# Substitutions in a minibinder against an ABM domain-containing protein

The target is an ABM domain-containing protein from the SAR116 cluster.

Target sequence: MSSLDNSVIGINAILKPKDAGREWRNFVENLVLINKEKGYAFLYEIYELDGIVHLHQRFKDAVAYKKQFEFFSAEIAEEFYGFFEVQKIAVYGEVSKDIHKALAGINAKFFSTVARF

Starting binder sequence: LSEELYKALTPDEQQFYDGMEAIFDQLIEEARQRLAEASGDDLEEARATLQQTIKSQQRFRGWIARLVRNR

Backbone model:
């Protein structure tokens, strides 16, 4: 783990649960465990306040994020969007052009890395 | 994805779909190359990887088709 690593890709998303009667909390707990086992992200956190959910992810580099994005889109996305409306997505760092194209299609905002550790 | 289903997507959804298909196409090509170069015990793993990647693309396409069908 480097003390300053500008190759890291960050994803911060703001989510709204679609249905108060659904068990989105059980879903996200399982989602965190699945992502821990996959190991693409070195940070995968979910927080909630008053029905607004924050999801934070960090990846060693764009290659790791590409693997995560493929896995999510093929295996997780349908159920995820069944639980959540995505209100905002911020993307930190330089993702591949094909990833950028896909994320722009879901209205992500892209930020260049200035500094981090 | 059929031409009819693709036309049913919004422009933003088409952009998302196109980006994802490019990702799957690249991963499948890499898996095909690995399989073409594999021998011995690596052959089974290479074949399995190719099959899984094709299956992932098919699952993604299925999700997109259901997205259109359910609106």
């Amino acid at each position: 783990m480097s003390s300053l690593d500008n190759s890291v890709i960050g994803i911060n998303a703001i989510l709204k649960p679609k249905d108060a009667g659904r068990e989105w909390r059980n879903f996200v707990e399982n989602l965190v465990l699945i992502n821990k086992e996959k190991g693409y992200a070195f940070l995968y956190e979910i927080y909630e306040l008053d029905g607004i959910v924050h999801l934070h992810q960090r990846f060693k580099d764009a290659v790791a994020y590409k693997k995560q994005f493929e896995f999510f889109s093929a295996e997780i996305a349908e159920e995820f969007y069944g639980f959540f409306e995505v209100q905002k997505i911020a993307v930190y760092g330089e993702v591949s052009k094909d990833i950028h194209k896909a994320l722009a299609g879901i209205n992500a905002k892209f930020f260049s890395t200035v500094a981090r550790f | 994805l059929s031409e009819e289903l693709y036309k049913a997507l919004t422009p933003d959804e088409q952009q998302f779909y196109d980006g994802m298909e490019a990702i799957f196409d690249q991963l499948i090509e890499e898996a095909r190359q690995r399989l073409a170069e594999a021998s011995g015990d690596d052959l089974e793993e290479a074949r399995a990887t190719l099959q899984q990647t094709i299956k992932s693309q098919q699952r993604f396409r299925g999700w997109i088709a259901r997205l259109v069908r359910n609106r």

All structures and binding effects described here are computed, not measured.

## Step 1: glutamate in place of Gln15, lysine in place of Gln52

Should the binder carry Glu15 and Lys52, its predicted affinity falls sharply. Binder Gln15 hydrogen-bonds to the backbone of target Lys101 and rests against Lys101, Ala104 and Gly105, while binder Gln52 only grazes target Glu75. The variant cannot be placed reliably, so the cause is unresolved. The starting binder remains the parent sequence, which only an improvement replaces.

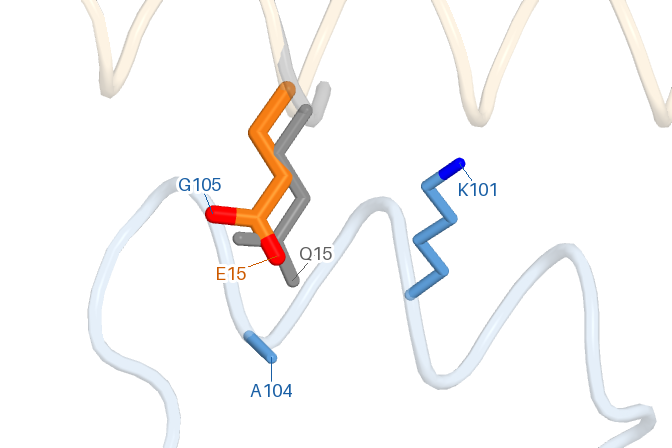
Glutamate (orange) in place of Gln15 (gray), with target Lys101, Ala104 and Gly105 (blue). Only one of the repeated predictions is pictured each time, with dashes for its possible hydrogen bonds; some don't hold up in repeat predictions, and the text doesn't count them.

## Step 2: glutamine in place of Phe16, alanine in place of Arg59

Gln16 with Ala59 is a heavy loser for predicted binding. Binder Phe16 covers target Ala102, Gly105 and Ile106, and binder Arg59 forms a salt bridge with target Glu75. No dependable complex emerges; losing nonpolar packing, charge pairing or both could be responsible.

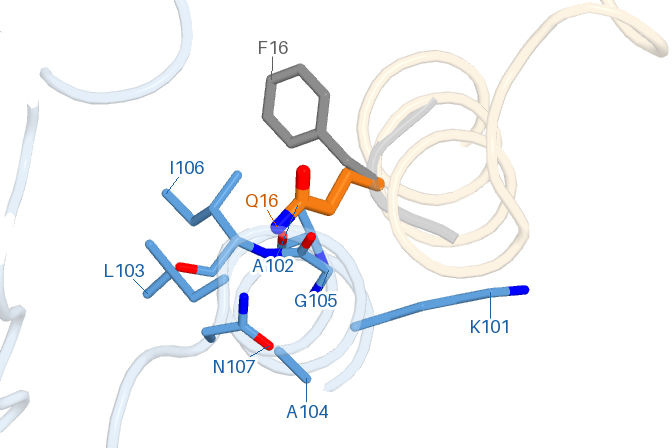
Glutamine in place of Phe16, overlaid on the parent pose, with target Ala102, Gly105 and Ile106.

## Step 3: tryptophan in place of Gln15

The computed effect of Trp15 on binding is strongly detrimental. Its contacts are uncertain, but the bulky indole may fit poorly where glutamine lies against the target helix at Lys101, Ala104 and Gly105.

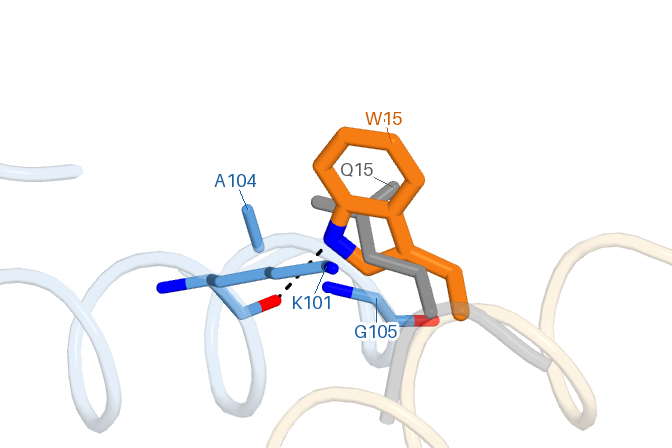
Tryptophan in place of Gln15, with target Lys101, Ala104 and Gly105.

## Step 4: serine in place of Asp12, glutamate in place of Phe16, methionine in place of Gln26

With Ser12, Glu16 and Met26, expected affinity drops steeply. In the parent sequence, Asp12 touches target Gly105, and binder Gln26 hydrogen-bonds to target Lys66. Burying a carboxylate on the nonpolar patch beneath binder Phe16 is plausibly costly, although no trustworthy pose supports this.

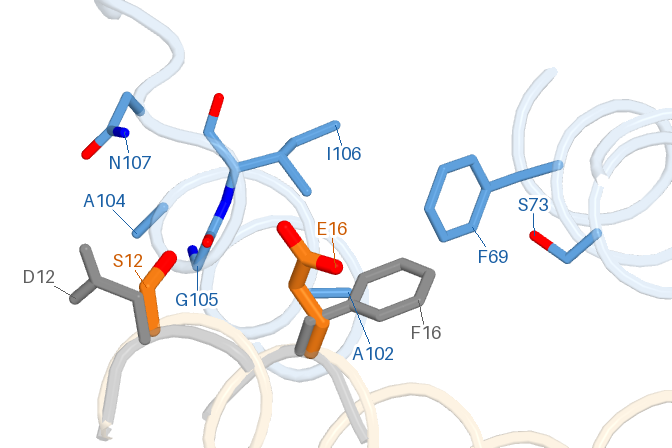
Glutamate in place of Phe16 and serine in place of Asp12, overlaid on the parent pose, with target Ala102, Gly105 and Ile106.

## Step 5: glutamine in place of Phe16, histidine in place of Arg66

Gln16 with His66 loses badly in modelled binding, and its placement is unresolved. Histidine, shorter and mostly uncharged, is unlikely to preserve the salt bridge from binder Arg66 to target Glu78. Glutamine again removes the binder's ring at position 16, a recurring suspect.

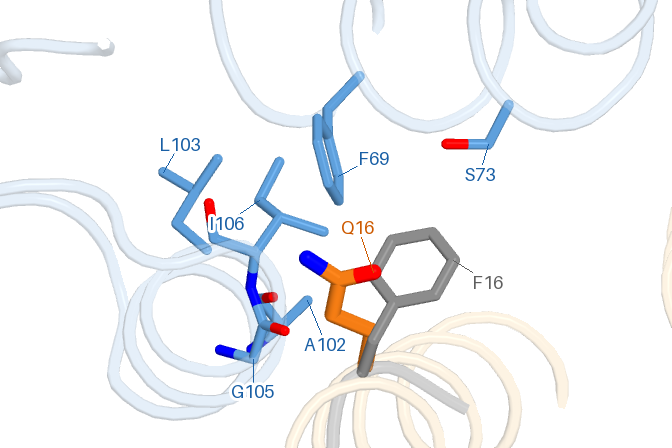
Glutamine in place of Phe16, overlaid on the parent pose, with target Phe69, Ala102 and Ile106.

## Step 6: lysine in place of Gln15, tyrosine in place of Phe16, threonine in place of Ser56

The predicted effect of Lys15, Tyr16 and Thr56 is detrimental. Tyrosine keeps an aromatic ring, and threonine keeps a hydroxyl like that of binder Ser56, which hydrogen-bonds to target Glu70. Even so, the variant finds no convincing pose, and no single substitution can be blamed.

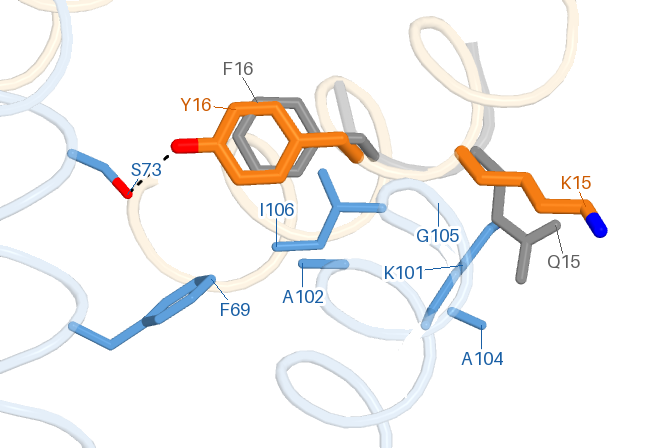
Tyrosine in place of Phe16 and lysine in place of Gln15, with target Phe69, Lys101 and Ile106.

## Step 7: glutamate in place of Gln26, histidine in place of Arg59

Should the binder carry Glu26 and His59, its computed affinity falls greatly. Glutamate could in principle pair with target Lys66, whereas histidine probably gives up the salt bridge to target Glu75. The complex is too uncertain to confirm either.

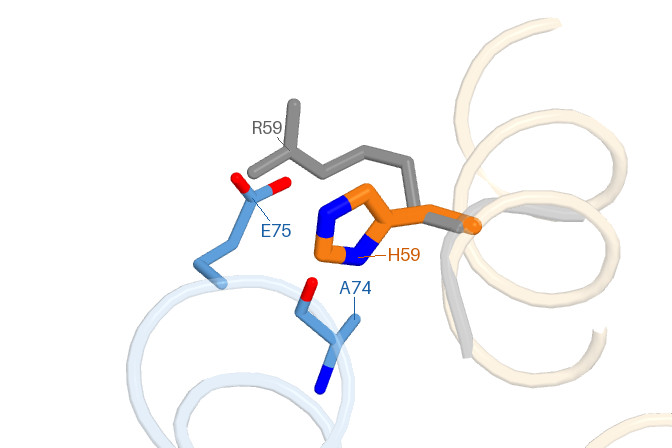
Histidine in place of Arg59, overlaid on the parent pose, with target Ala74 and Glu75.

## Step 8: histidine in place of Thr53

His53 is a major winner for predicted binding and enters the parent sequence. Threonine makes no lasting target contact, but histidine reaches target Glu70, lying against it and forming a hydrogen bond. Binder Ser56 exchanges its own hydrogen bond to that glutamate for packing, and binder Arg59 gains contact with target Ala74. The imidazole probably helps by covering the glutamate while giving its carboxylate a polar partner.

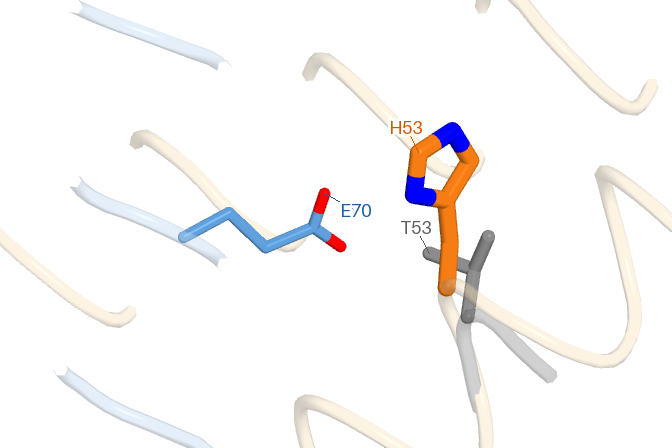
Histidine in place of Thr53, with target Glu70.

## Step 9: alanine in place of Gly19, leucine in place of Phe24, alanine in place of Arg59

The modelled effect of Ala19, Leu24 and Ala59 is severely detrimental. In the parent sequence, Arg59 now lies along target Ala74 and Glu75, hydrogen-bonding to the former's backbone. Binder Phe24 leans on target Glu70, and binder Gly19 skims target Asp98, Lys101 and Ala102. Lost packing or added crowding could explain the result, but the variant's geometry is undetermined.

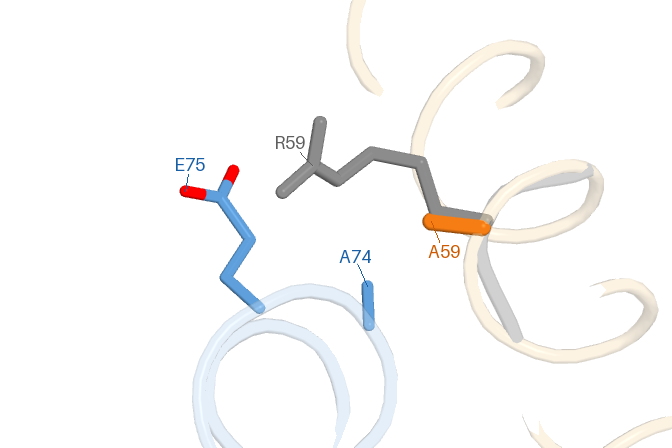
Alanine in place of Arg59, overlaid on the parent pose, with target Ala74 and Glu75.

## Step 10: histidine in place of Asp12, leucine in place of Phe16

With His12 and Leu16, predicted affinity falls steeply, and no reliable complex results. Binder Asp12 now only brushes target Gly105, so suspicion falls mainly on leucine, which is nonpolar but lacks phenylalanine's broad face.

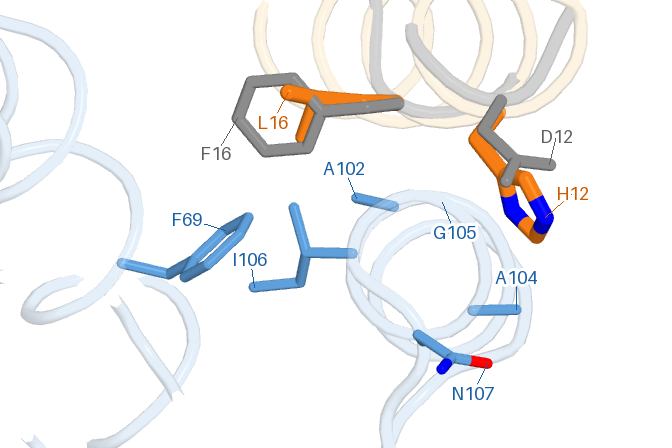
Leucine in place of Phe16 and histidine in place of Asp12, with target Ala102, Gly105 and Ile106.

## Step 11: tryptophan in place of both Asp18 and Ile23

Trp18 with Trp23 is a heavy loser for computed binding. Binder Asp18 scarcely meets target Lys101, whereas binder Ile23 nestles among target Lys66, Phe69, Asp98 and Ile99. An indole may overfill that space, though the new contacts cannot be established.

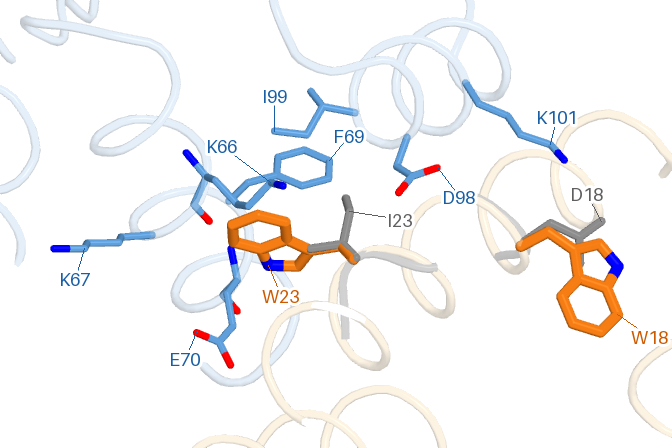
Tryptophan in place of Ile23 and Asp18, overlaid on the parent pose, with target Lys66, Phe69, Asp98 and Lys101.

## Step 12: asparagine in place of Asp12, aspartate in place of Arg34

The predicted effect of Asn12 and Asp34 is favorable, and both are carried forward. Where aspartate only brushes target Gly105, asparagine hydrogen-bonds to target Asn107, perhaps because its amide can donate as well as accept. Binder position 34 has no persistent target contact before or after, but an indirect contribution remains possible.

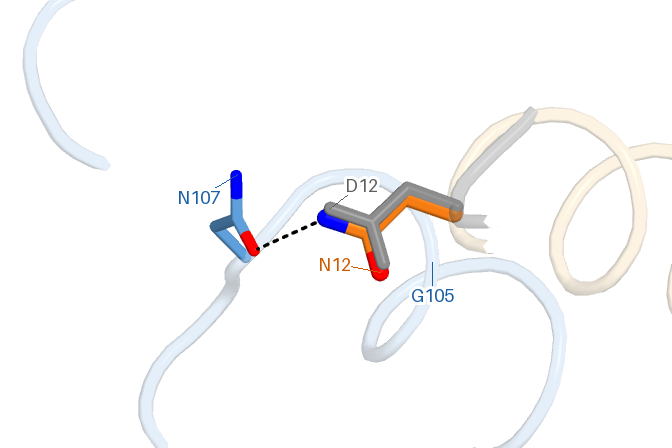
Asparagine in place of Asp12, with target Gly105 and Asn107.

## Step 13: leucine in place of Ala22, lysine in place of Arg59

Should the binder carry Leu22 and Lys59, its expected affinity rises; both join the parent sequence. Leucine settles against target Asp98, which alanine hardly reaches. Lysine preserves arginine's packing against target Ala74 and Glu75 and the salt bridge to the latter. Extra buried surface with charge pairing intact may explain the joint gain.

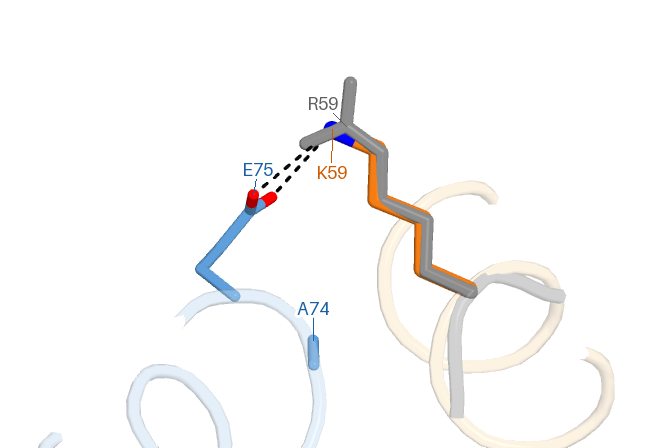
Lysine in place of Arg59, with target Ala74 and Glu75.

## Step 14: tyrosine in place of both Leu27 and Ser56, histidine in place of Gln57

Tyr27, Tyr56 and His57 together are a winner for modelled binding and are retained. Binder Tyr27 keeps leucine's contacts with target Lys66 and Glu70 and adds a hydrogen bond to the backbone of target Lys67. Binder Tyr56 extends beyond serine's partner, target Glu70, to cover Phe71, Ala74 and Glu75 and hydrogen-bond to Lys38.

Rings tipped with hydroxyls appear to suit this partly polar surface, although their contributions are not separable. Binder position 57 stays off the interface, and contact with target Phe69 passes from binder Ile23 to binder Phe16.

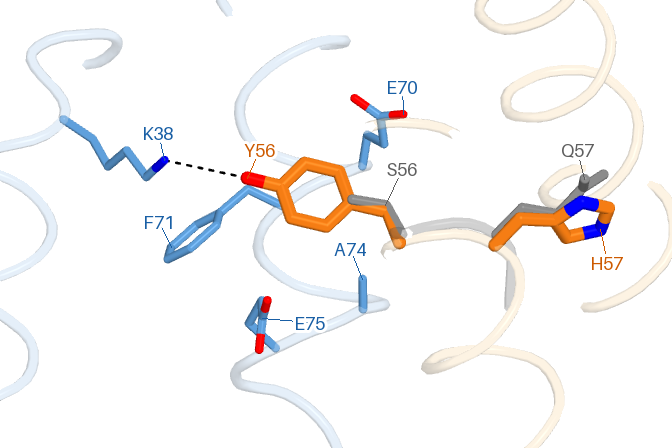
Tyrosine in place of Ser56 and histidine in place of Gln57, with target Lys38, Glu70, Phe71, Ala74 and Glu75.

## Step 15: isoleucine in place of Tyr27, tyrosine in place of His53

The computed effect of Ile27 and Tyr53 is strongly detrimental. Isoleucine still touches target Glu70 but loses target Lys66 and the bond to the Lys67 backbone. Tyrosine barely reaches target Glu70 and lacks histidine's hydrogen bond, suggesting that a ring alone is insufficient there. Binder Leu22 and Phe24 also lose their packing.

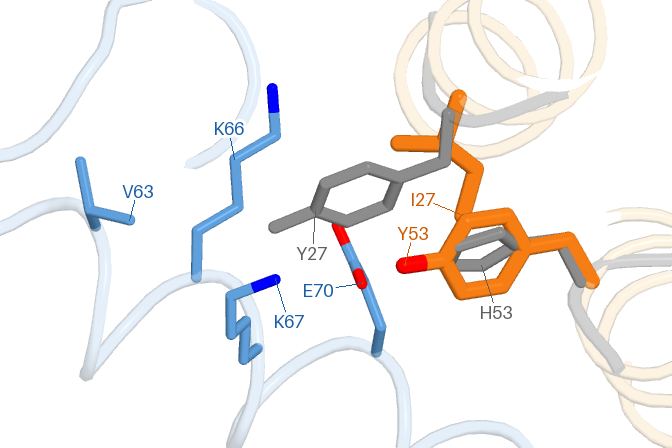
Isoleucine in place of Tyr27 and tyrosine in place of His53, with target Lys66, Lys67 and Glu70.

## Step 16: isoleucine in place of Phe16

With Ile16, predicted affinity falls sharply. Isoleucine retains target Gly105 and Ile106 but loses Phe69 and Ala102. New contacts from binder Asp18 to target Lys101 and binder Ile23 to target Phe69 do not compensate. This isolated substitution suggests that the patch needs phenylalanine's reach and shape as well as its hydrophobicity.

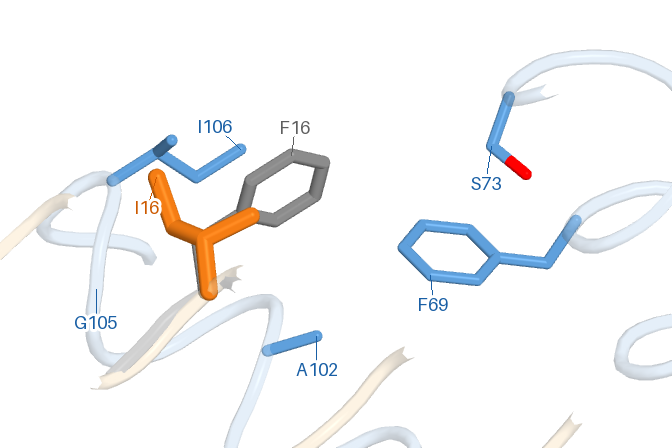
Isoleucine in place of Phe16, with target Phe69, Ala102, Gly105 and Ile106.

## Step 17: tyrosine in place of Gly19, arginine in place of His53

Tyr19 with Arg53 loses heavily in expected binding. Tyrosine presses against target Asp98, Lys101 and Ala102, which glycine only skims, but may displace its neighbors: binder Gln15 loses packing with target Lys101 and Ala104, and binder Phe16 with target Phe69. Arginine, despite its complementary charge, fails to keep histidine's hold on target Glu70.

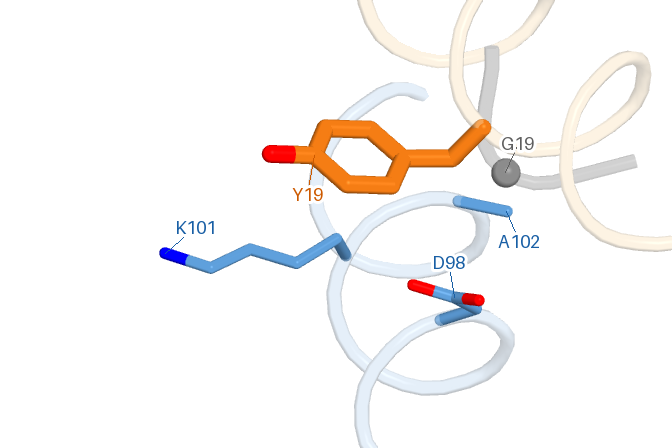
Tyrosine in place of Gly19, with target Asp98, Lys101 and Ala102.

## Step 18: aspartate in place of both Gln15 and Gln26, leucine in place of Tyr27

The predicted effect of Asp15, Asp26 and Leu27 is roughly neutral, and the parent sequence stands. Binder Asp15 trades glutamine's packing and hydrogen bond for a salt bridge to target Lys101, which binder Asp18 now also touches. Binder Asp26 turns a hydrogen bond with target Lys66 into a salt bridge but approaches the like-charged target Asp98. Leucine keeps tyrosine's packing without its bond to target Lys67. Gains and losses plausibly cancel.

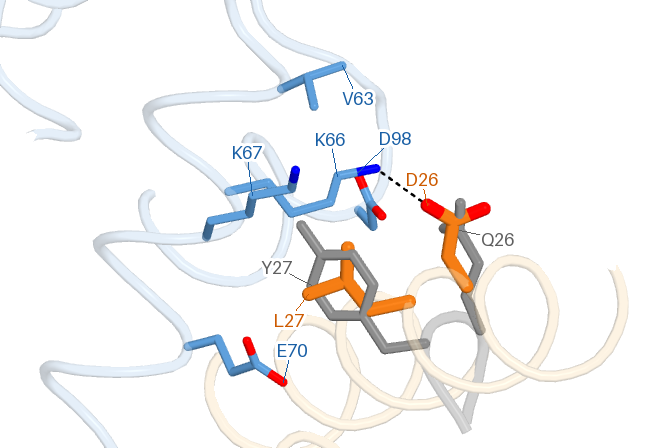
Leucine in place of Tyr27 and aspartate in place of Gln26, with target Lys66, Lys67, Glu70 and Asp98.

## The resulting binder and the target's preferences

The best design comes from step 14 and is predicted to bind far better than the start, with a confidently modelled interface. It carries Asn12, Leu22, Tyr27, Asp34, His53, Tyr56, His57 and Lys59.

Final binder sequence: LSEELYKALTPNEQQFYDGMELIFDQYIEEARQDLAEASGDDLEEARATLQQHIKYHQKFRGWIARLVRNR

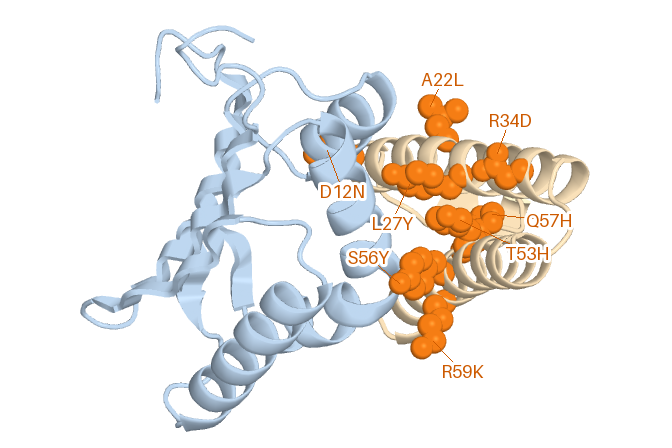
The final complex, with the target pale blue, the binder pale orange and substituted side chains as orange spheres.

On the binder's second helix, the predictions favor Phe16 over target Phe69, Ala102, Gly105 and Ile106, accompanied by nonpolar binder Met20, Leu22, Ile23 and Phe24. Binder Gln15, Gln26 and Tyr27 supply hydrogen bonds, although aspartate, aspartate and leucine together serve about as well.

On the third helix, they favor His53 against target Glu70, the only isolated gain, and, on evidence from combined substitutions, tyrosine at 56 and a positive side chain at 59 facing target Glu75. Binder Phe60 and Trp63, never varied, add aromatic packing, and binder Arg66 pairs with target Glu78.

The predictions argue against isoleucine at binder position 16 and tryptophan at 15. Less directly, they disfavor the other tested replacements for Phe16 and His53, larger side chains at 19 and 23, and removal of the positive charge at 59 or 66.